Client: My target is a YCII-related domain-containing protein: MKYVLLFVDTEQFAADLEAMSPADRDRAFERVDAWMAEHAGVIRGGSKLQGPHTATTVRLDAPEPIVTDGPFVEGKEVVSGYLEVDVADLDEALRMVRGWPGCPVVEIRPLES

My starting binder is this nanobody: ELQLVESGGGLVQAGGSLTVSCAASGFTLEVLWDGWSRQAPGKERELVAGILKYGKITYADTVKGRFTISRDNAKNTLYLQMNSLKPEDTAMYYCARLVRLEPGTWNVRMYWGQGTQVTVSG

Folding the sequences together gives this model.
Amino acid sequence: MKYVLLFVDTEQFAADLEAMSPADRDRAFERVDAWMAEHAGVIRGGSKLQGPHTATTVRLDAPEPIVTDGPFVEGKEVVSGYLEVDVADLDEALRMVRGWPGCPVVEIRPLES
Amino acid sequence: ELQLVESGGGLVQAGGSLTVSCAASGFTLEVLWDGWSRQAPGKERELVAGILKYGKITYADTVKGRFTISRDNAKNTLYLQMNSLKPEDTAMYYCARLVRLEPGTWNVRMYWGQGTQVTVSG
């Protein structure tokens, strides 16, 4: 079964990252890298996203497209990355996510098949 | 041009042995994982064996003790030695590689070969 993992930053987590020294930031990435390496056999792809201030939103439900700067929803929880994974079932996805050393919220959503 | 090309598949009698190999070319990026998966007709693709970046090897329970994965970094080639083959090992065997697309990021992608058919009779 294929799932997408959506990694979600809270305001506090984003503030904590901004306050980290370069050395602490490197150690945090090393933990994420180790987790990815551990689960690499089931990972199919993914990326970390830039912050929501870099987003462009296009609304196509009007006669002319409406283009605005910023994310489609301005919220305190922000998707900051994703991974596509191929695991046996939701229980396996949950076990994988329990070891995630990064942001405090992960949404697990099955891919349309 | 990242490419994975499998070879060495074929027909073999139950109890026999076969080695499949995978030649990788164009991989200048960090490799996080190398592995073999297989897909039998009407079944989902399943992970058979893998080698993590740091050398840890894993096997599916169904092949443990019979199959051996190895990697020759100088030749950029991945191997799967299959011993004590059973009819249920019949499948298309795919090599796969998870790579980091940019240094210092978690931008990753899985690459697949085209597969090599292994058929176990008897």
């Amino acid at each position: 079964m294929k799932y997408v993992l959506l990694f979600v930053d809270t305001e506090q987590f984003a503030a904590d990252l901004e306050a980290m020294s370069p050395a602490d930031r490197d150690r945090a990435f090393e933990r994420v890298d180790a987790w990815m390496a551990e689960h690499a056999g089931v990972i199919r792809g993914g990326s970390k996203l830039q912050g929501p201030h870099t987003a462009t939103t296009v609304r196509l439900d009007a006669p002319e497209p409406i283009v605005t700067d910023g994310p489609f929803v301005e919220g305190k929880e922000v998707v900051s990355g994703y991974l596509e994974v191929d695991v046996a079932d939701l229980d396996e996805a949950l076990r994988m996510v329990r070891g995630w050393p990064g942001c405090p919220v992960v949404e697990i959503r099955p891919l349309e098949s | 041009e990242l490419q994975l090309v499998e070879s060495g598949g074929g027909l073999v009698q139950a109890g026999g042995s076969l080695t499949v190999s995978c030649a990788a070319s164009g991989f200048t990026l960090e490799v996080l994982w190398d592995g073999w998966s297989r897909q039998a007709p009407g079944k989902e693709r399943e992970l058979v064996a893998g080698i993590l970046k740091y050398g840890k090897i894993t096997y599916a329970d169904t092949v443990k003790g019979r199959f051996t994965i190895s990697r020759d970094n100088a030749k950029n080639t991945l191997y799967l030695q299959m011993n004590s083959l059973k009819p249920e090992d019949t499948a298309m065997y795919y090599c796969a590689r998870l790579v980091r697309l940019e240094p210092g990021t978690w931008n990753v992608r899985m690459y697949w070969g085209q597969g090599t058919q292994v058929t176990v009779s008897g």

Where do they meet?

Consultant: Every structure and binding outcome here is computed, not measured. Numbering is sequential along each chain, with no antibody scheme.

The site spans a helix and neighbouring strands. In the binder's CDR3 loop, V108 and M110 pair backbone to backbone with target G46 and R44, W106 lies among target residues including F7, M36 and W100, and R100 forms a salt bridge with target D33. On the helix, W33 of CDR1 covers target A40 and G41, while L52 of CDR2 rests against target A37 and E38. Each swap is made in the best binder so far, which we call the reference.

Client: Does the R109Q variant bind the target more tightly than the starting design does?

Consultant: Yes, it is predicted to bind more tightly. In CDR3, the arginine only grazes target R44 and G45, whereas glutamine hydrogen-bonds to the R44 backbone. Removing a positive charge beside a target arginine may also help. Elsewhere, binder K53 gains a salt bridge with target D33, and binder L52 eases off target A37. This variant becomes the reference.

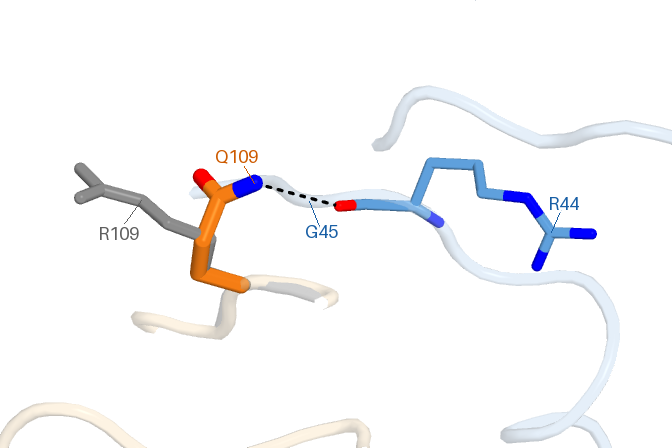
R109Q beside target R44 and G45, with the old side chain gray, the new one orange and target residues blue. Throughout, dashed lines are the polar contacts of just the one model drawn; the discussion ignores those that don't recur across predictions.

Client: Does Q109L improve recognition of the target?

Consultant: No, predicted recognition is about the same. Leucine loses the hydrogen bond to target R44, and binder K53 loses its bridge to target D33. Since that costs so little, the earlier gain may owe more to removing arginine than to those bonds. Q109 stays.

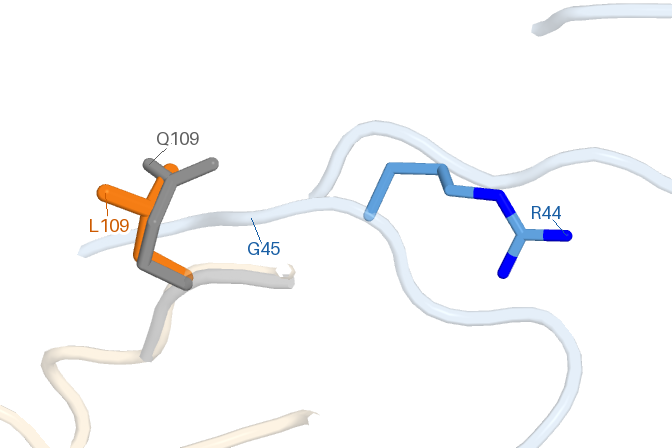
Q109L beside target R44 and G45.

Client: Does the nanobody bind better with W33Q?

Consultant: No, predicted binding is far worse. The variant has no reliable placement on the target, so its contacts are unknown. Target A40 and G41 offer little side-chain bulk, and a flexible, polar glutamine probably covers them poorly compared with a flat ring.

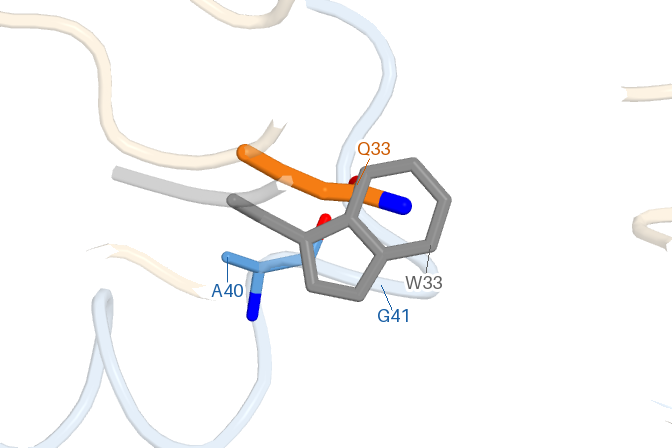
W33Q with target A40 and G41.

Client: Would the V108T variant be preferred over the reference?

Consultant: No, the reference is expected to bind far better. Valine sits against target M36 and G45 while its backbone pairs with G46. Threonine is similar in shape but replaces a methyl with a hydroxyl, which may be costly to bury there. That is an inference, as this variant's position on the target is uncertain.

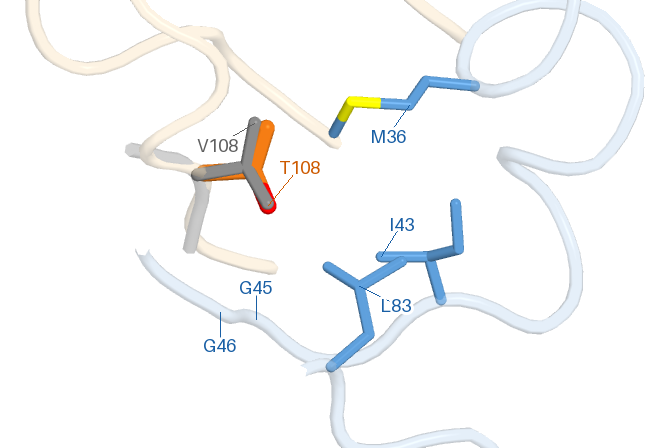
V108T among target M36, I43, G45, G46 and L83.

Client: Does W33F retain, exceed or fall short of the reference's binding?

Consultant: It exceeds it in the prediction. Phenylalanine covers target A40 and G41 as tryptophan does, and binder K53 and Y54 now settle against target A37. The smaller ring may let CDR2 approach the helix. F33 joins Q109 in the reference.

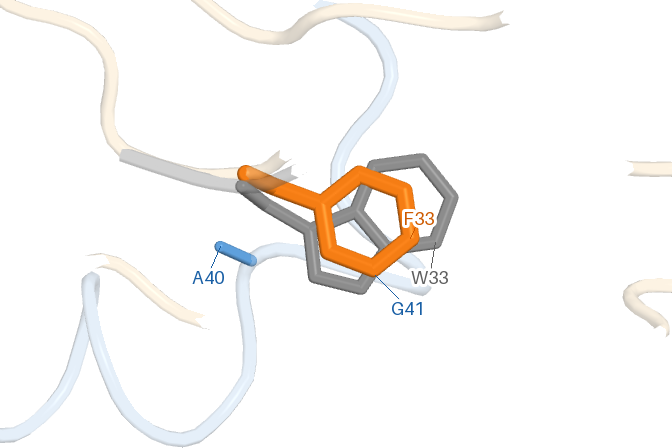
W33F with target A40 and G41.

Client: Does the W106Q variant bind more tightly than this reference?

Consultant: No, it is modelled as binding less tightly. Tryptophan touches target F7, F29, V32, M36, S47, K48 and W100, of which glutamine keeps only F29, V32 and M36. Binder Y54 also leaves target A37. The reduced contact may contribute, though one swap cannot show that the ring is required.

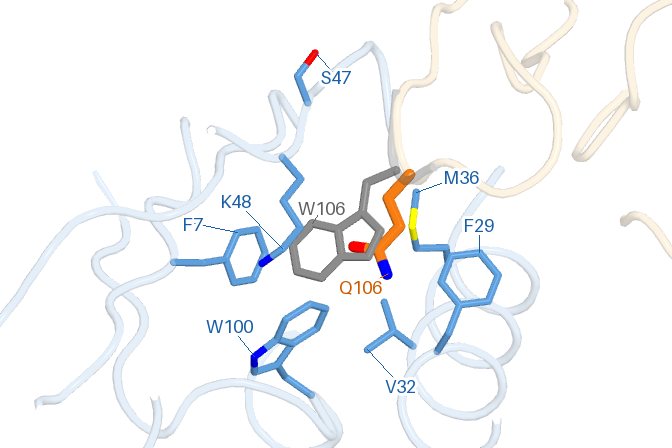
W106Q among target F7, F29, V32, M36, S47, K48 and W100.

Client: Does M110D confer improved recognition?

Consultant: No, predicted recognition worsens. Aspartate keeps the backbone pairing and contact with target R44, but binder Q109 loses its hydrogen bond to that residue. Methionine's nonpolar chain may lie along the arginine's carbon stem better than a charged group can.

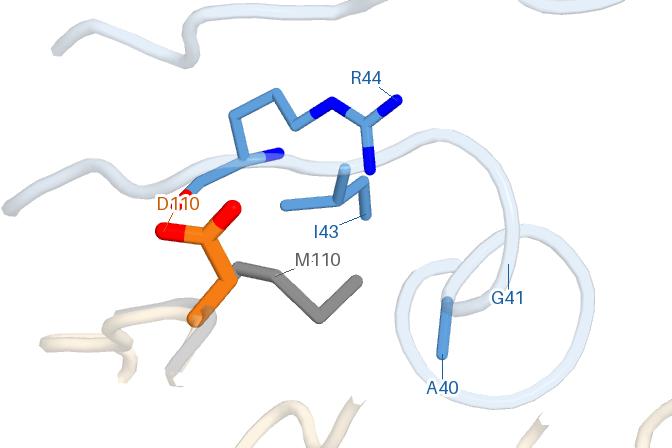
M110D near target A40, G41, I43 and R44.

Client: Is binding better with M110E?

Consultant: No, it is predicted to be worse. Glutamate keeps the backbone pairing and even adds a salt bridge to target R44. However, binder Q109 and W112 lose their hold on that arginine, and binder W106 loses target V32. Pairing opposite charges apparently fails to repay the disturbance around them.

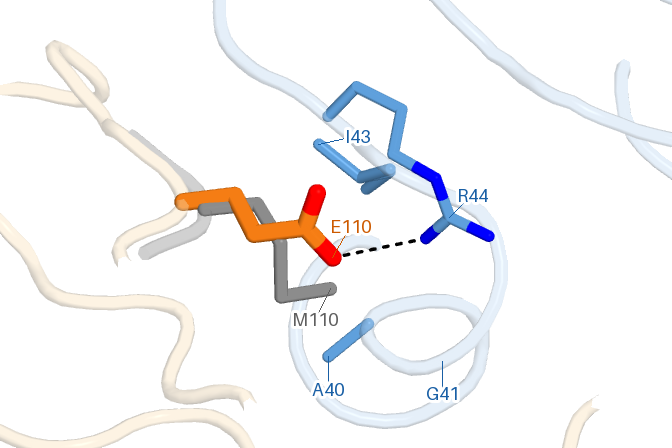
M110E near target A40, G41, I43 and R44.

Client: Would the L32K variant be preferred for engaging the target?

Consultant: No, the reference has far better predicted binding. This CDR1 leucine only brushes target A40. Lysine instead forms a salt bridge with target D33, while binder K53 and Y54 come away from target A37. Binder K53 and R100 already pair with that aspartate, so another positive charge may pull the binder into a poorer fit.

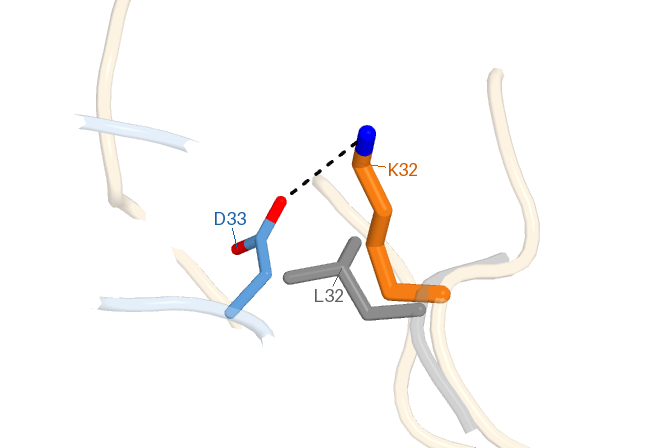
L32K beside target D33, with the old binder laid onto the new pose.

Client: Does K53V match, exceed or fall short of the reference?

Consultant: Its computed binding falls far short. Valine still touches target A37 but cannot replace lysine's salt bridge to target D33. Although binder L52 regains target A37, binder F33, Y54 and W106 lose target G41, A37 and V32, respectively. The long, charged lysine seems to help position the whole interface.

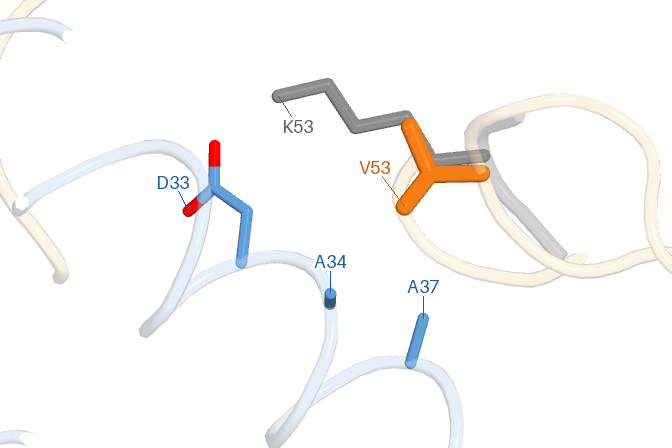
K53V near target D33, A34 and A37, with the old binder laid onto the new pose.

Client: Does the G104Y variant bind more tightly?

Consultant: No, about as tightly, by the prediction. Glycine and tyrosine alike only skim target F29 from this CDR3 position, so the added ring appears to find nothing to grip. The reference keeps G104.

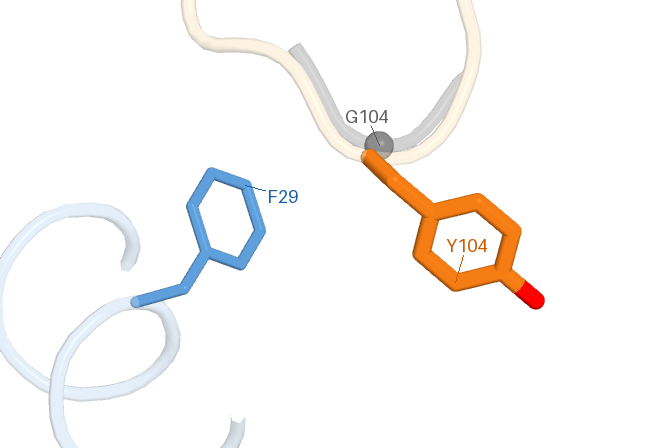
G104Y beside target F29.

Client: Does R100K improve recognition?

Consultant: No, modelled recognition worsens. Lysine preserves the salt bridge with target D33, but binder K53 and Y54 lose contact with target A37. Charge alone seems insufficient, and arginine's longer reach and broad, flat tip may support a better alignment.

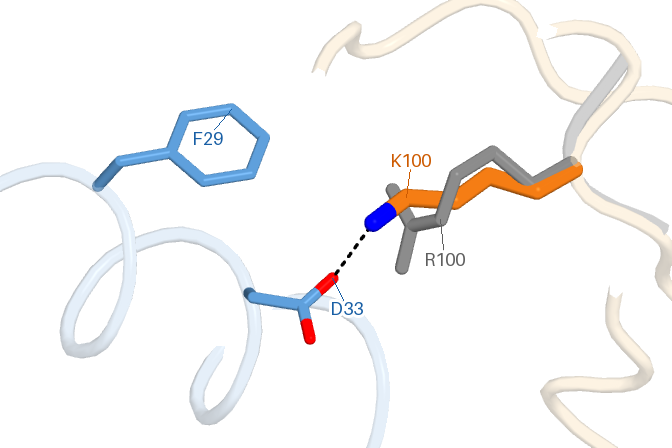
R100K with target F29 and D33.

Client: Does the nanobody bind better with L52N?

Consultant: Yes, predicted binding is better. In the reference, leucine makes only glancing contact with target A37, E38, A40 and G41. Asparagine nestles against A37 and hydrogen-bonds to its backbone. Binder K56 also gains a salt bridge with target E38, and binder framework residue L47 meets target G41. A compact amide plausibly seats CDR2 more closely on the helix. N52 is carried forward with F33 and Q109.

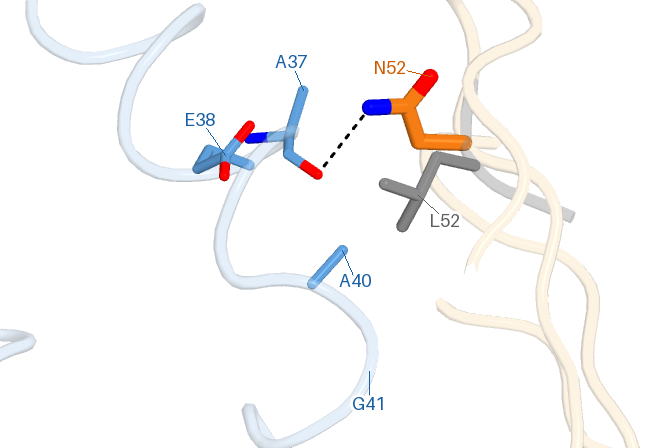
L52N beside target A37, E38, A40 and G41.

Client: Would the W106N variant be preferred over this new reference?

Consultant: No, neither is predicted to bind better. Asparagine gives up tryptophan's contacts with target F7, V32, S47, K48, G81 and W100, and touches M36 instead. The contacts don't explain why this is tolerated when glutamine is not, though those swaps start from different references. W106 stays, but its ring does not look indispensable.

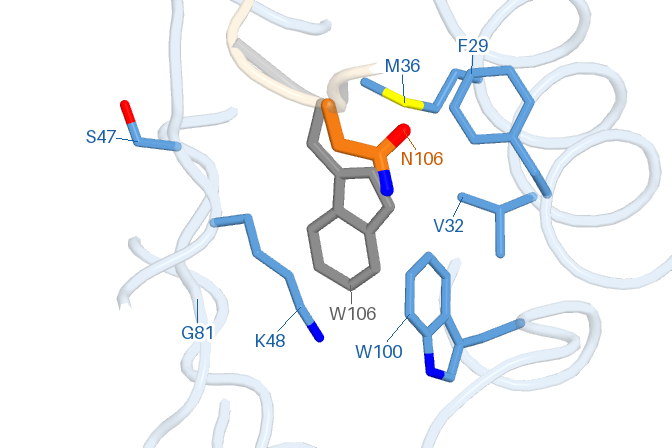
W106N among target F29, V32, M36, S47, K48, G81 and W100.

Client: Does F33I retain, exceed or fall short of the reference's binding?

Consultant: It is predicted to fall far short. Phenylalanine spans target A40 and G41, while isoleucine reaches only A40. A side chain that branches near the backbone probably cannot lie flat over the glycine.

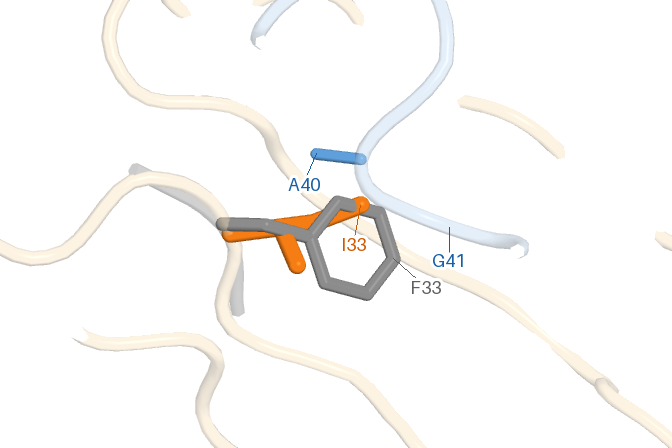
F33I with target A40 and G41.

Client: Does the F33L variant bind more tightly than the reference?

Consultant: No, it is expected to bind less tightly. Leucine also keeps target A40 and loses G41, suggesting that nonpolar character cannot stand in for a ring. The setback is smaller than with isoleucine, a difference these contacts leave unexplained.

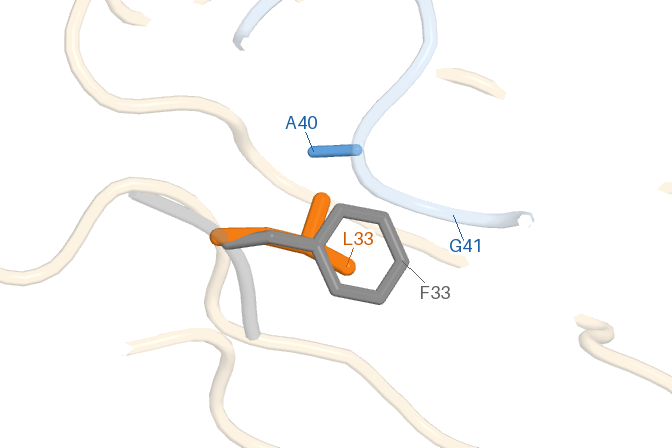
F33L with target A40 and G41.

Client: Does Y54N confer improved recognition?

Consultant: No, computed recognition is essentially unaffected. The CDR2 tyrosine leans on target A37, and asparagine hardly reaches it, so that contact seems to contribute little.

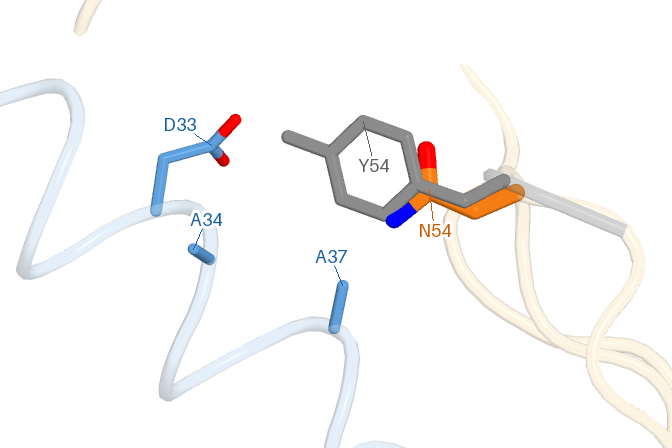
Y54N near target D33, A34 and A37.

Client: Is binding better with Y54H?

Consultant: No, it is predicted to be about the same. Histidine offers a ring but makes only faint contact with target A37, again suggesting a tolerant position. The reference keeps Y54.

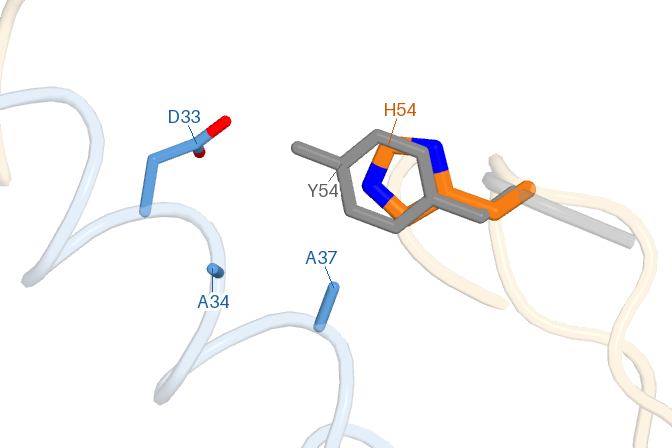
Y54H near target D33, A34 and A37.

Client: Which design comes out best overall?

Consultant: The one carrying W33F, L52N and R109Q. Its predicted binding is far better than the starting design's, and its interface is modelled with confidence. Its sequence is: ELQLVESGGGLVQAGGSLTVSCAASGFTLEVLFDGWSRQAPGKERELVAGINKYGKITYADTVKGRFTISRDNAKNTLYLQMNSLKPEDTAMYYCARLVRLEPGTWNVQMYWGQGTQVTVSG

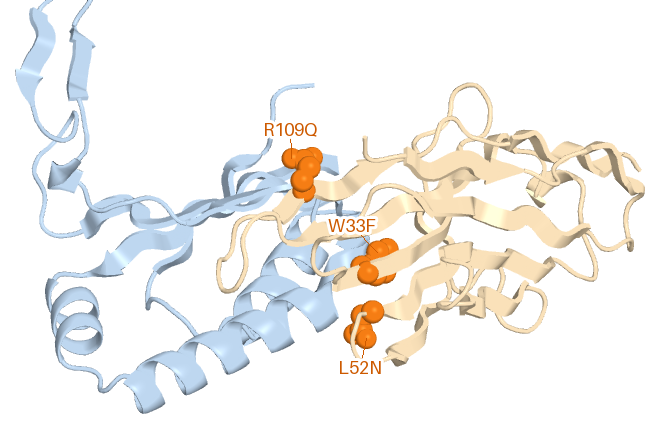
The whole final complex, with the target pale blue, the binder pale orange and the side chains that differ from the start as orange spheres.

Client: So what does this target want from a binder?

Consultant: Along the target strand, the predictions favor backbone pairing supported by nonpolar side chains: binder V108 against target M36 and G45, and binder M110 along target R44. Between them, an uncharged residue at 109 is preferred to arginine, with glutamine and leucine doing about equally well.

On the helix, they favor an aromatic ring at binder position 33 over target A40 and G41, with phenylalanine ahead of tryptophan. They also favor a small polar asparagine at binder 52 to meet the backbone of target A37, and binder K53 and R100 as partners for target D33. Binder positions 54 and 104 tolerate the swaps tried, while 106 gives mixed results despite its broad contacts.

They argue against losing the binder's ring at 33 or its charge at 53, and against threonine at 108, an acid at 110, or lysine at 32 or 100. Even a new salt bridge can accompany weaker predicted binding, so judge each swap by what its neighbours keep as well as by what it gains.